# Nanobody substitutions against a barstar domain protein

The site on this target, a barstar (barnase inhibitor) domain-containing protein from Actinomycetes, poses a mixed chemical problem. Its helices place hydrophobic side chains beside glutamates, while an adjoining loop offers glycine backbone and arginines. A binder has to cover the greasy parts without leaving polar groups buried and unpaired.

The structures and binding effects here are all computed, and only experiments could confirm them.

Target sequence: MSEREYFACLGRRPGMFVGTASSFHQLTAFLTGYDQHAMRHGGQGLTGWHEWLVGGRGRSCNHAWPGQVLHIALPEGWNNIADLPPKDEKHAIKVLFQLLDEFAAEREASPGAQNSD

Starting nanobody (VHH): QVQLVETGGGLVQPGGSLRLSCTASGFLFFIYRMHWVRQAPGKGLEWLSSINGRGDDISYADSVKGRFTISRDNAKNTLYLQMNSLQPDDTAVYFCARGSKLSGGDSFAYWGQGTQVTVSS

The two are predicted to dock like this:
Amino acid sequence: MSEREYFACLGRRPGMFVGTASSFHQLTAFLTGYDQHAMRHGGQGLTGWHEWLVGGRGRSCNHAWPGQVLHIALPEGWNNIADLPPKDEKHAIKVLFQLLDEFAAEREASPGAQNSD
Amino acid sequence: QVQLVETGGGLVQPGGSLRLSCTASGFLFFIYRMHWVRQAPGKGLEWLSSINGRGDDISYADSVKGRFTISRDNAKNTLYLQMNSLQPDDTAVYFCARGSKLSGGDSFAYWGQGTQVTVSS
């Protein structure tokens, strides 16, 4: 399963991966853990993801990547990442997985990607 | 599907003006740096201008500085190129391209079919 397929599966059926939650905060915590594990074991994880989120866009806040996603999805702002209004949360989750798909697609197409398989 | 469609080309006299449009779909337009490039008959691609997602960091090639103006309307998913003081050497097919966020905007995997601009008396 490619990383792009993995992110698409996670977005479609988050309960299969996290067990209970579909909140934005729980999904970003899951993805952070996914990245930390990959980094410890030589996997690609979310390498380049934060830089990808900010690159070419313009001046942005200094938030970590979950805040960068919220800045894109909710340009008028938010109060608490762990307690978003339901409509805003549904939208933020949609944008998260759209951004992950675009990131993964660009990473797969990059001439610098080395694959010995 | 990522799509970029250029319009607004045509035939103009030397000294004339044209405004090109590029309509984007299938991606989050406002987070990407966008570019204009052109290809004159029998020549390679020439980079002309770029603009970041927010619209506040703009660059031009020396060949078009002062004559061309890049802009974008993120609400309409549209990139623009205002071309003034056109000369015969500006005759080319004009393309818009989406900048790569991984390569710092130097690689163009996505670009349109182009629109023909012809400057002739």

Numbering is sequential along each chain and follows no antibody scheme. Initially, the binder's CDR1 lies across the target's helices, CDR2 runs along the target's Gly56 to Gly58 loop segment, and CDR3 reaches target Trp52 and Glu106. Every substitution is made in the incumbent, meaning the best binder so far.

## Trial 1: Leu28→Gln

Leu28→Gln produces far looser predicted binding than the starting design. In CDR1, Leu28 rests against target Gln98 and Leu99, and its backbone hydrogen-bonds to target Glu102. The variant has no reliable docked structure, but a polar amide plausibly makes a poor neighbour for the target's leucine. Leu28 stays.

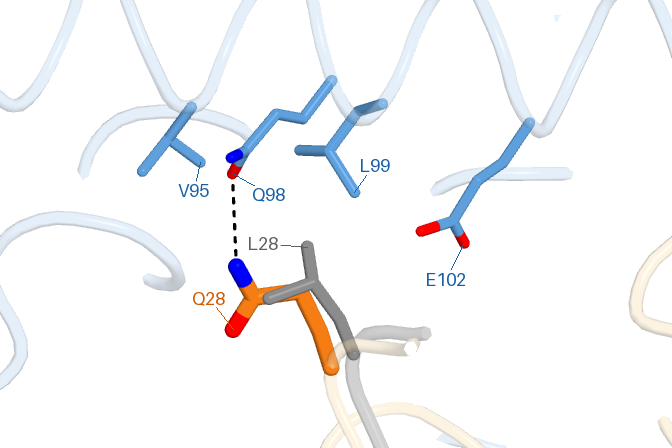
Leu28→Gln, with the old side chain in gray, the new one in orange, and target Val95, Gln98, Leu99 and Glu102 in blue. In every panel, a dashed line is a polar contact in that particular model; only those that persist from model to model count as bonds in the text.

## Trial 2: Asn52→Thr

With Asn52→Thr, modelled binding appears enhanced. Asn52 in CDR2 only grazes target Gly56, Arg57 and Gly58, whereas threonine settles against the glycines, perhaps helped by its methyl group. Elsewhere, binder Leu28 gains packing with target Glu102 and binder Asp56 with target Gly58, although binder Arg54 now sits near the similarly charged target Arg57. This variant becomes the incumbent.

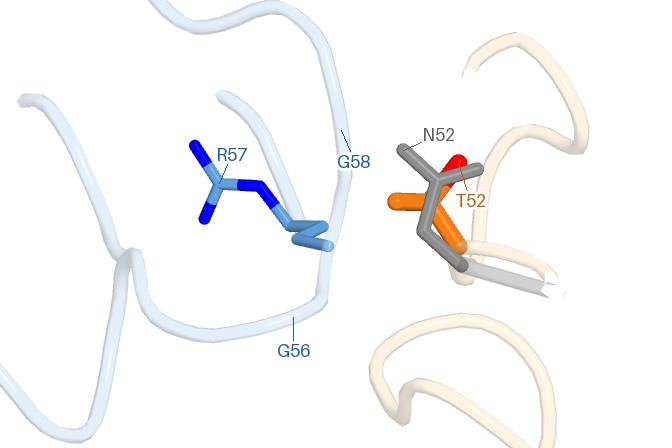
Asn52→Thr beside target Gly56, Arg57 and Gly58.

## Trial 3: Thr52→Tyr + Arg54→Tyr

Thr52→Tyr + Arg54→Tyr yields a binder predicted to grip the target far more firmly than the incumbent. Tyr52 covers target Gly56, Arg57 and Gly58. Tyr54 keeps the backbone hydrogen bond to target Arg57 and lies along Arg57 to Arg59. The old arginine's hydrogen bond to the target's Arg59 backbone goes, as does binder Leu28's packing with target Glu102.

Flat rings suit exposed glycine backbone, and removing a positive charge near target Arg57 probably helps, though this trial cannot divide the credit. Both tyrosines carry forward.

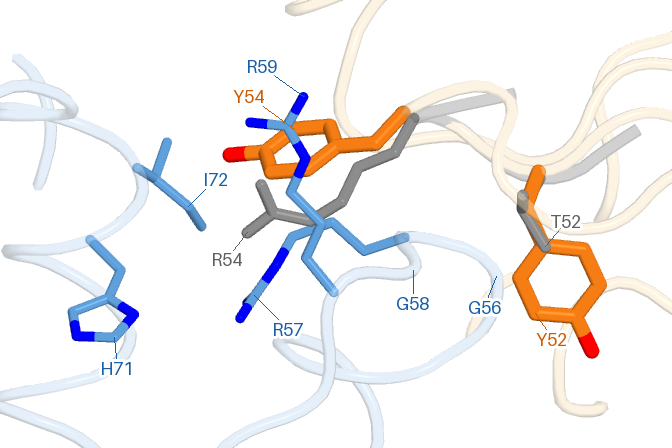
Thr52→Tyr + Arg54→Tyr with target Gly56 to Arg59, His71 and Ile72.

## Trial 4: Lys101→Arg

The Lys101→Arg variant's affinity is estimated to be far lower than the incumbent's. Lys101 in CDR3 hydrogen-bonds to the backbone of target Trp52 and Gly55, nestles against those residues and Leu53, and bonds to target Glu106 through its own backbone. The variant cannot be placed with confidence. Since the charge is conserved, the likely issue is the size and geometry of the guanidinium group.

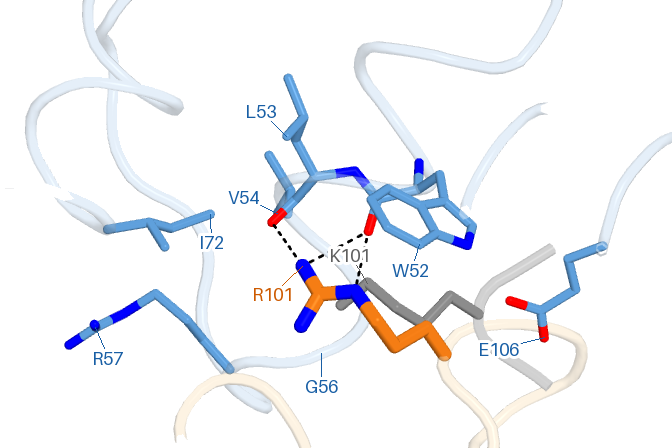
Lys101→Arg near target Trp52, Leu53, Gly56 and Glu106.

## Trial 5: Leu28→Ala

Swapping in Leu28→Ala is expected to leave a much weaker binder, and no dependable complex emerges. Alanine is nonpolar but presumably too short to replace leucine against target Gln98 and Leu99. Taken with the glutamine result, this suggests that both bulk and hydrophobicity matter here.

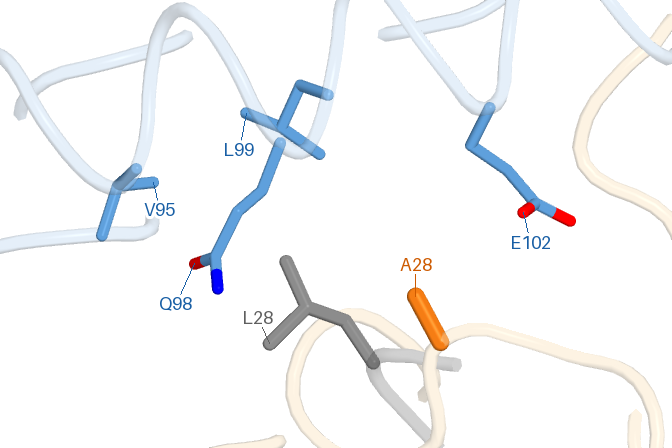
Leu28→Ala facing target Val95, Gln98, Leu99 and Glu102.

## Trial 6: Asp56→Asn + Lys101→Arg

For Asp56→Asn + Lys101→Arg, the computed affinity is sharply down. In the incumbent, CDR2's Asp56 hydrogen-bonds to the backbone of target Arg59, but the variant's placement is too uncertain to say whether asparagine can do likewise. Lys101→Arg is already very costly alone, so the effect of Asp56→Asn remains unknown.

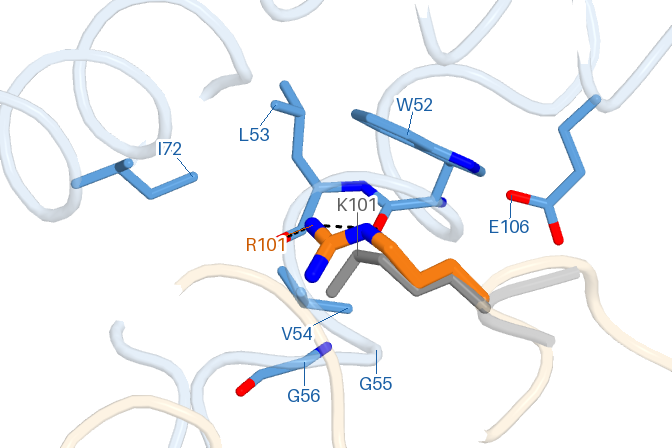
The Lys101→Arg substitution with target Trp52 to Gly56, Ile72 and Glu106.

## Trial 7: Leu102→Tyr

Compared with the incumbent, Leu102→Tyr produces looser predicted binding. Leu102 in CDR3 contacts target Trp52, Glu106 and Arg107. Tyrosine keeps those neighbours and reaches target Ala113 and Gln114, but loses the backbone hydrogen bond to Glu106. The extra reach apparently does not repay the cost of accommodating the phenol, and the substitution is dropped.

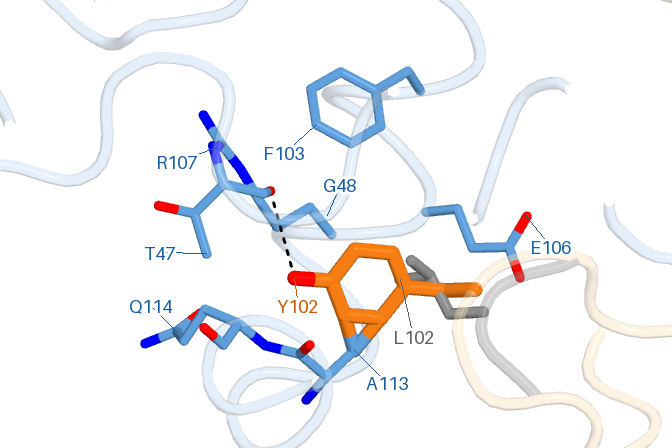
Leu102→Tyr among target Phe103, Glu106, Arg107, Ala113 and Gln114.

## Trial 8: Lys101→Phe

In the presence of Lys101→Phe, modelled binding appears greatly diminished, with no well-defined docking. A phenyl ring cannot replace lysine's hydrogen bonds to the backbone of target Trp52 and Gly55. These residues lie where a helix ends, a setting in which free carbonyls generally welcome a positively charged donor.

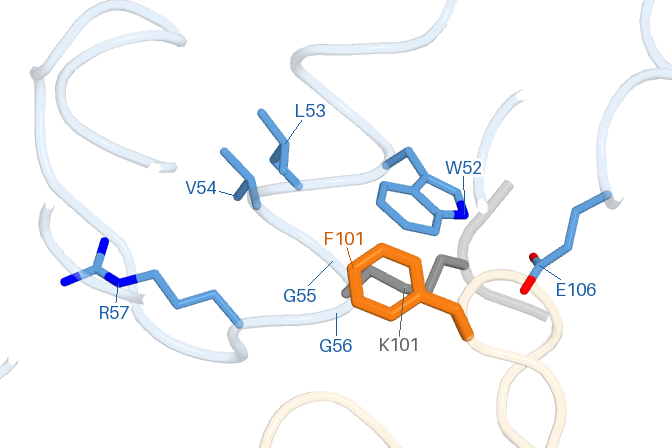
Lys101→Phe beside target Trp52 to Arg57 and Glu106.

## Trial 9: Arg98→Tyr

Arg98→Tyr yields a binder expected to hold the target far less firmly. Binder Arg98 makes only glancing contact with target Glu106, and the variant has no trustworthy bound structure, so direct contacts do not explain a loss this large. The arginine might support CDR3's shape or provide longer-range attraction.

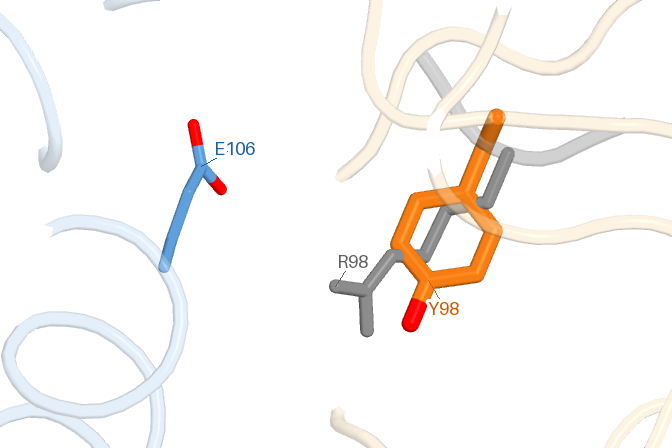
Arg98→Tyr near target Glu106, with the variant laid onto the earlier design's pose.

## Trial 10: Lys101→Tyr

The Lys101→Tyr variant's computed affinity falls far below the incumbent's, and its binding mode is unresolved. Tyrosine can donate a hydrogen bond, but a neutral hydroxyl on a rigid ring seems unable to stand in for lysine against the backbone of target Trp52 and Gly55.

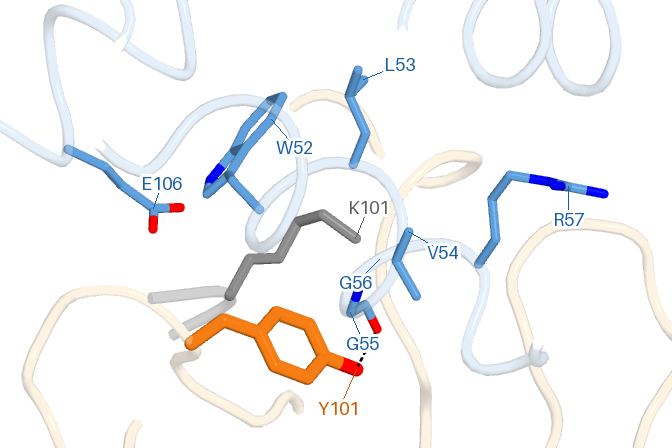
Lys101→Tyr with target Trp52 to Arg57 and Glu106.

## Trial 11: Ser100→Asp

Swapping in Ser100→Asp is predicted to leave a far weaker binder. Ser100 in CDR3 hydrogen-bonds to target Glu106, whereas aspartate puts a negative charge beside that carboxylate. Binder Arg33 and Gly53 also lose their backbone bonds to target Gly56, and binder Ile31 leaves target Arg57. New CDR1 contacts with target Leu99 and Glu102 do not compensate. Local repulsion seems to shift the wider interface.

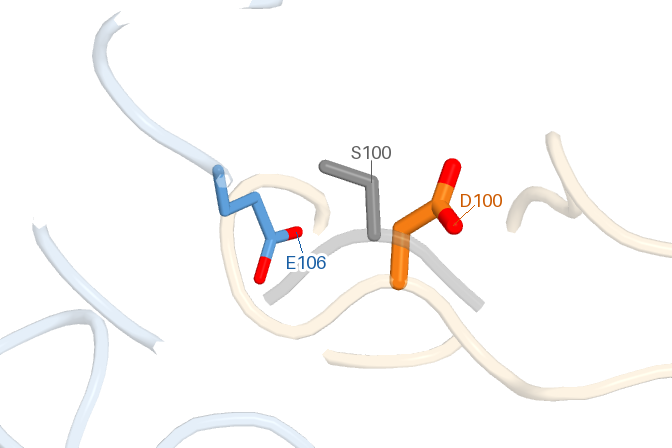
Ser100→Asp next to target Glu106.

## Trial 12: Phe27→His + Ile31→Tyr

With Phe27→His + Ile31→Tyr, predicted affinity drops steeply and no credible complex forms. In the incumbent's CDR1, Phe27 merely brushes target Glu102, while Ile31 fits against target Trp52, Arg57 and Ile72. Tyrosine may crowd that space, or histidine may unsettle CDR1; the paired change cannot distinguish these possibilities.

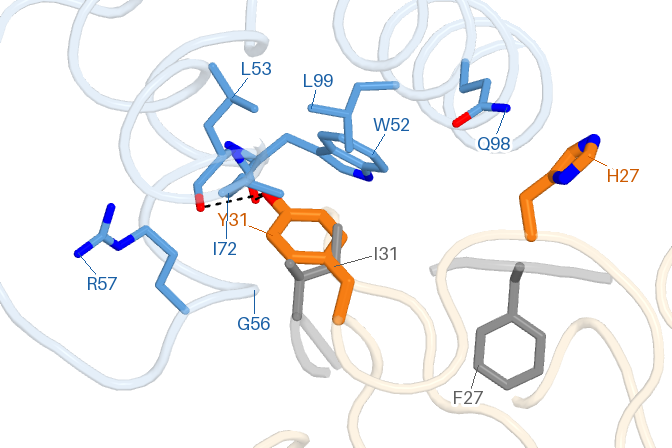
Phe27→His + Ile31→Tyr with target Trp52, Arg57, Ile72, Gln98 and Leu99.

## Trial 13: Tyr32→Phe + Lys101→Tyr

Tyr32→Phe + Lys101→Tyr produces far looser modelled binding than the incumbent, without a settled orientation. Phenylalanine lacks the hydroxyl through which CDR1's Tyr32 bonds to target Glu102. However, Lys101→Tyr causes a large loss by itself, so this trial does not establish what that hydroxyl is worth.

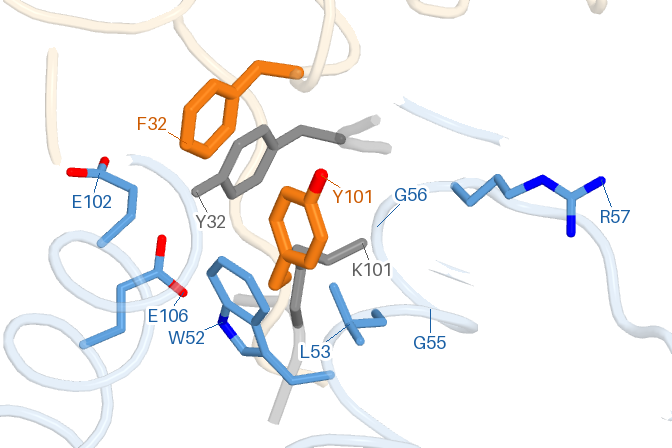
Tyr32→Phe + Lys101→Tyr near target Trp52, Gly55, Glu102 and Glu106.

## Trial 14: Arg33→Glu

With Arg33→Glu, predicted binding appears severely diminished. Arg33 in CDR1 leans on target Gly56 and shares a backbone-to-backbone hydrogen bond with it. Glutamate could in principle keep that bond, and the variant's contacts are uncertain, so the cause is unclear. Charge reversal may disturb the neighbouring binder loops.

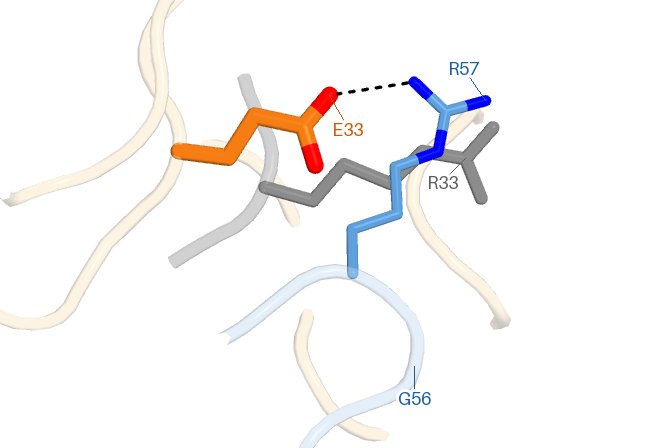
Arg33→Glu beside target Gly56 and Arg57.

## Trial 15: Phe30→Tyr + Lys101→Arg

Phe30→Tyr + Lys101→Arg yields a binder computed to grip much less firmly than the incumbent. In CDR1, Tyr30 keeps phenylalanine's contact with target Ile72. Arg101 bonds to the backbone of target Trp52 and Leu53, where lysine uses Trp52 and Gly55.

CDR1 also shifts: binder Ile31 trades target Arg57 and Ile72 for Leu99 and Glu102, and binder Leu28 trades target Leu99 for Glu102. This fits the idea that arginine seats differently, although Tyr30 may contribute.

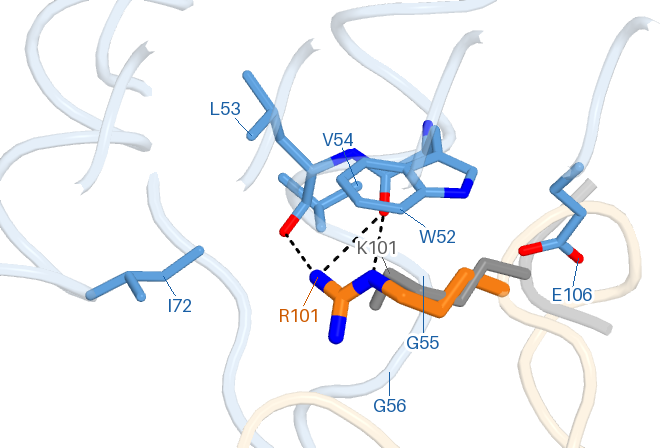
The Lys101→Arg substitution among target Trp52 to Gly56, Ile72 and Glu106.

## Trial 16: Leu102→Phe

The Leu102→Phe variant's affinity is estimated to be higher than the incumbent's. Phenylalanine keeps leucine's contacts with target Trp52, Glu106 and Arg107 and adds target Gly48 and Phe103. As with tyrosine, the backbone bond to Glu106 disappears, so that loss alone cannot explain trial 7. More likely, a ring without a hydroxyl sits better in this aromatic patch. Phe102 joins the incumbent.

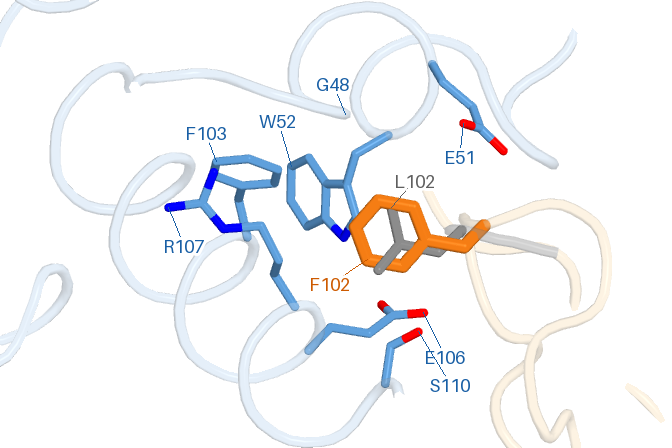
Leu102→Phe among target Gly48, Trp52, Phe103, Glu106 and Arg107.

## Trial 17: Lys101→Arg + Phe102→Tyr

Swapping in Lys101→Arg + Phe102→Tyr is expected to leave a much weaker binder. Of phenylalanine's partners, Tyr102 retains only target Trp52. Arg101 again bonds to target Leu53 in place of Gly55, and loses its backbone bond to target Glu106. Binder Ile31 slips off target Arg57 and Ile72, and binder Arg33 loses its bond to target Gly56. Both new residues fare poorly in earlier single substitutions, so both may contribute.

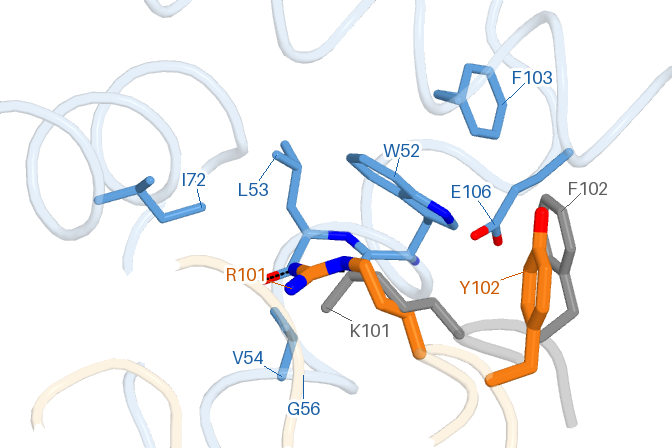
Lys101→Arg + Phe102→Tyr with target Trp52, Leu53, Gly56, Phe103 and Glu106.

## Trial 18: Ile31→Gln

For Ile31→Gln, computed affinity is heavily down, and the bound arrangement is uncertain. Isoleucine offers a compact hydrocarbon surface to target Trp52, Arg57 and Ile72. Glutamine would probably have to shed water there without finding adequate hydrogen-bond partners.

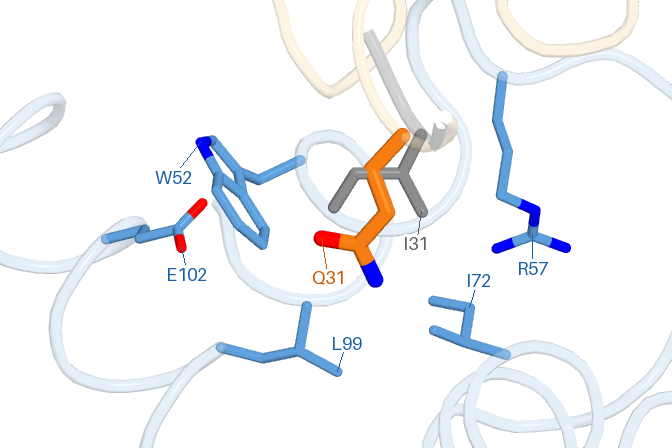
Ile31→Gln laid onto the earlier design's pose, near target Trp52, Arg57 and Ile72.

## Trial 19: Tyr54→Glu

Tyr54→Glu produces looser predicted binding than the incumbent. Glu54 preserves the backbone bond to target Arg57 and the contacts with target Gly58 and Arg59, but no longer lies against Arg57. An acid looks attractive beside arginines, yet the ring's coverage seems to be worth more. Tyr54 stays.

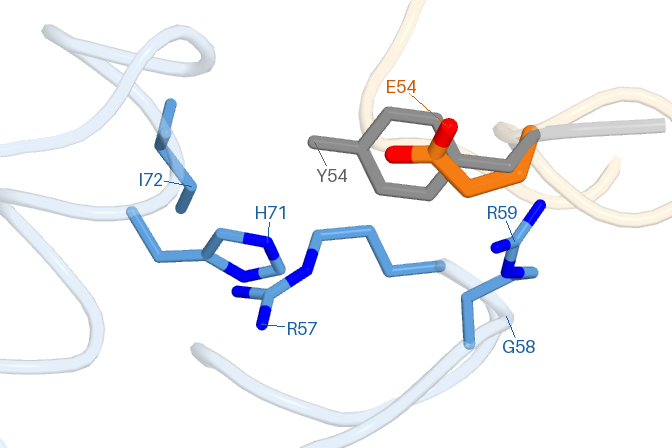
Tyr54→Glu alongside target Arg57, Gly58, Arg59, His71 and Ile72.

## The final design and what the predictions favor

The best design is the one from trial 16, which differs from the start by Asn52→Tyr + Arg54→Tyr + Leu102→Phe and is predicted to bind far more tightly.

Final sequence: QVQLVETGGGLVQPGGSLRLSCTASGFLFFIYRMHWVRQAPGKGLEWLSSIYGYGDDISYADSVKGRFTISRDNAKNTLYLQMNSLQPDDTAVYFCARGSKFSGGDSFAYWGQGTQVTVSS

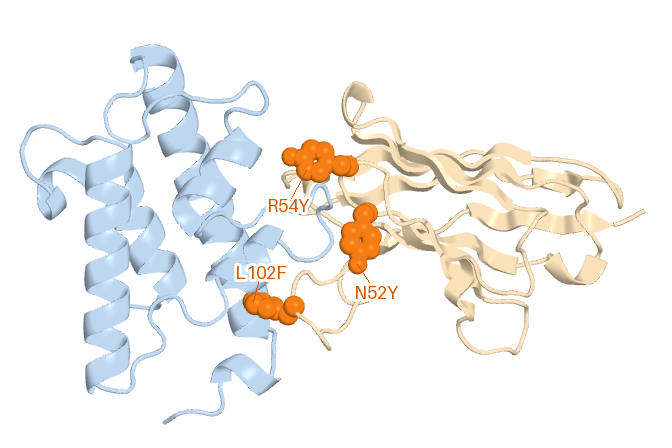
The final complex, with the target in pale blue, the binder in pale orange, and side chains that differ from the start as orange spheres.

Along the target's Gly56 to Arg59 loop, the predictions favor backbone hydrogen bonding together with aromatic cover, supplied by binder Tyr52 and Tyr54. Against the helices they favor well-fitted hydrophobic side chains: binder Leu28 at target Leu99, binder Ile31 at target Trp52 and Ile72, and binder Phe102 at target Trp52 and Phe103. Glutamine at binder position 28 or 31, alanine at 28 and tyrosine at 102 are all disfavored.

The polar preferences look just as specific. Binder Lys101 suits the target's Trp52 and Gly55 backbone better than arginine or either aromatic tried, and binder Ser100 gives target Glu106 a small, neutral partner. Binder Arg33 and Arg98 are worth keeping, though their roles are less clear. The predictions argue against acids at binder positions 33, 54 and 100, and against assuming that a complementary or conserved charge can make up for a change in shape.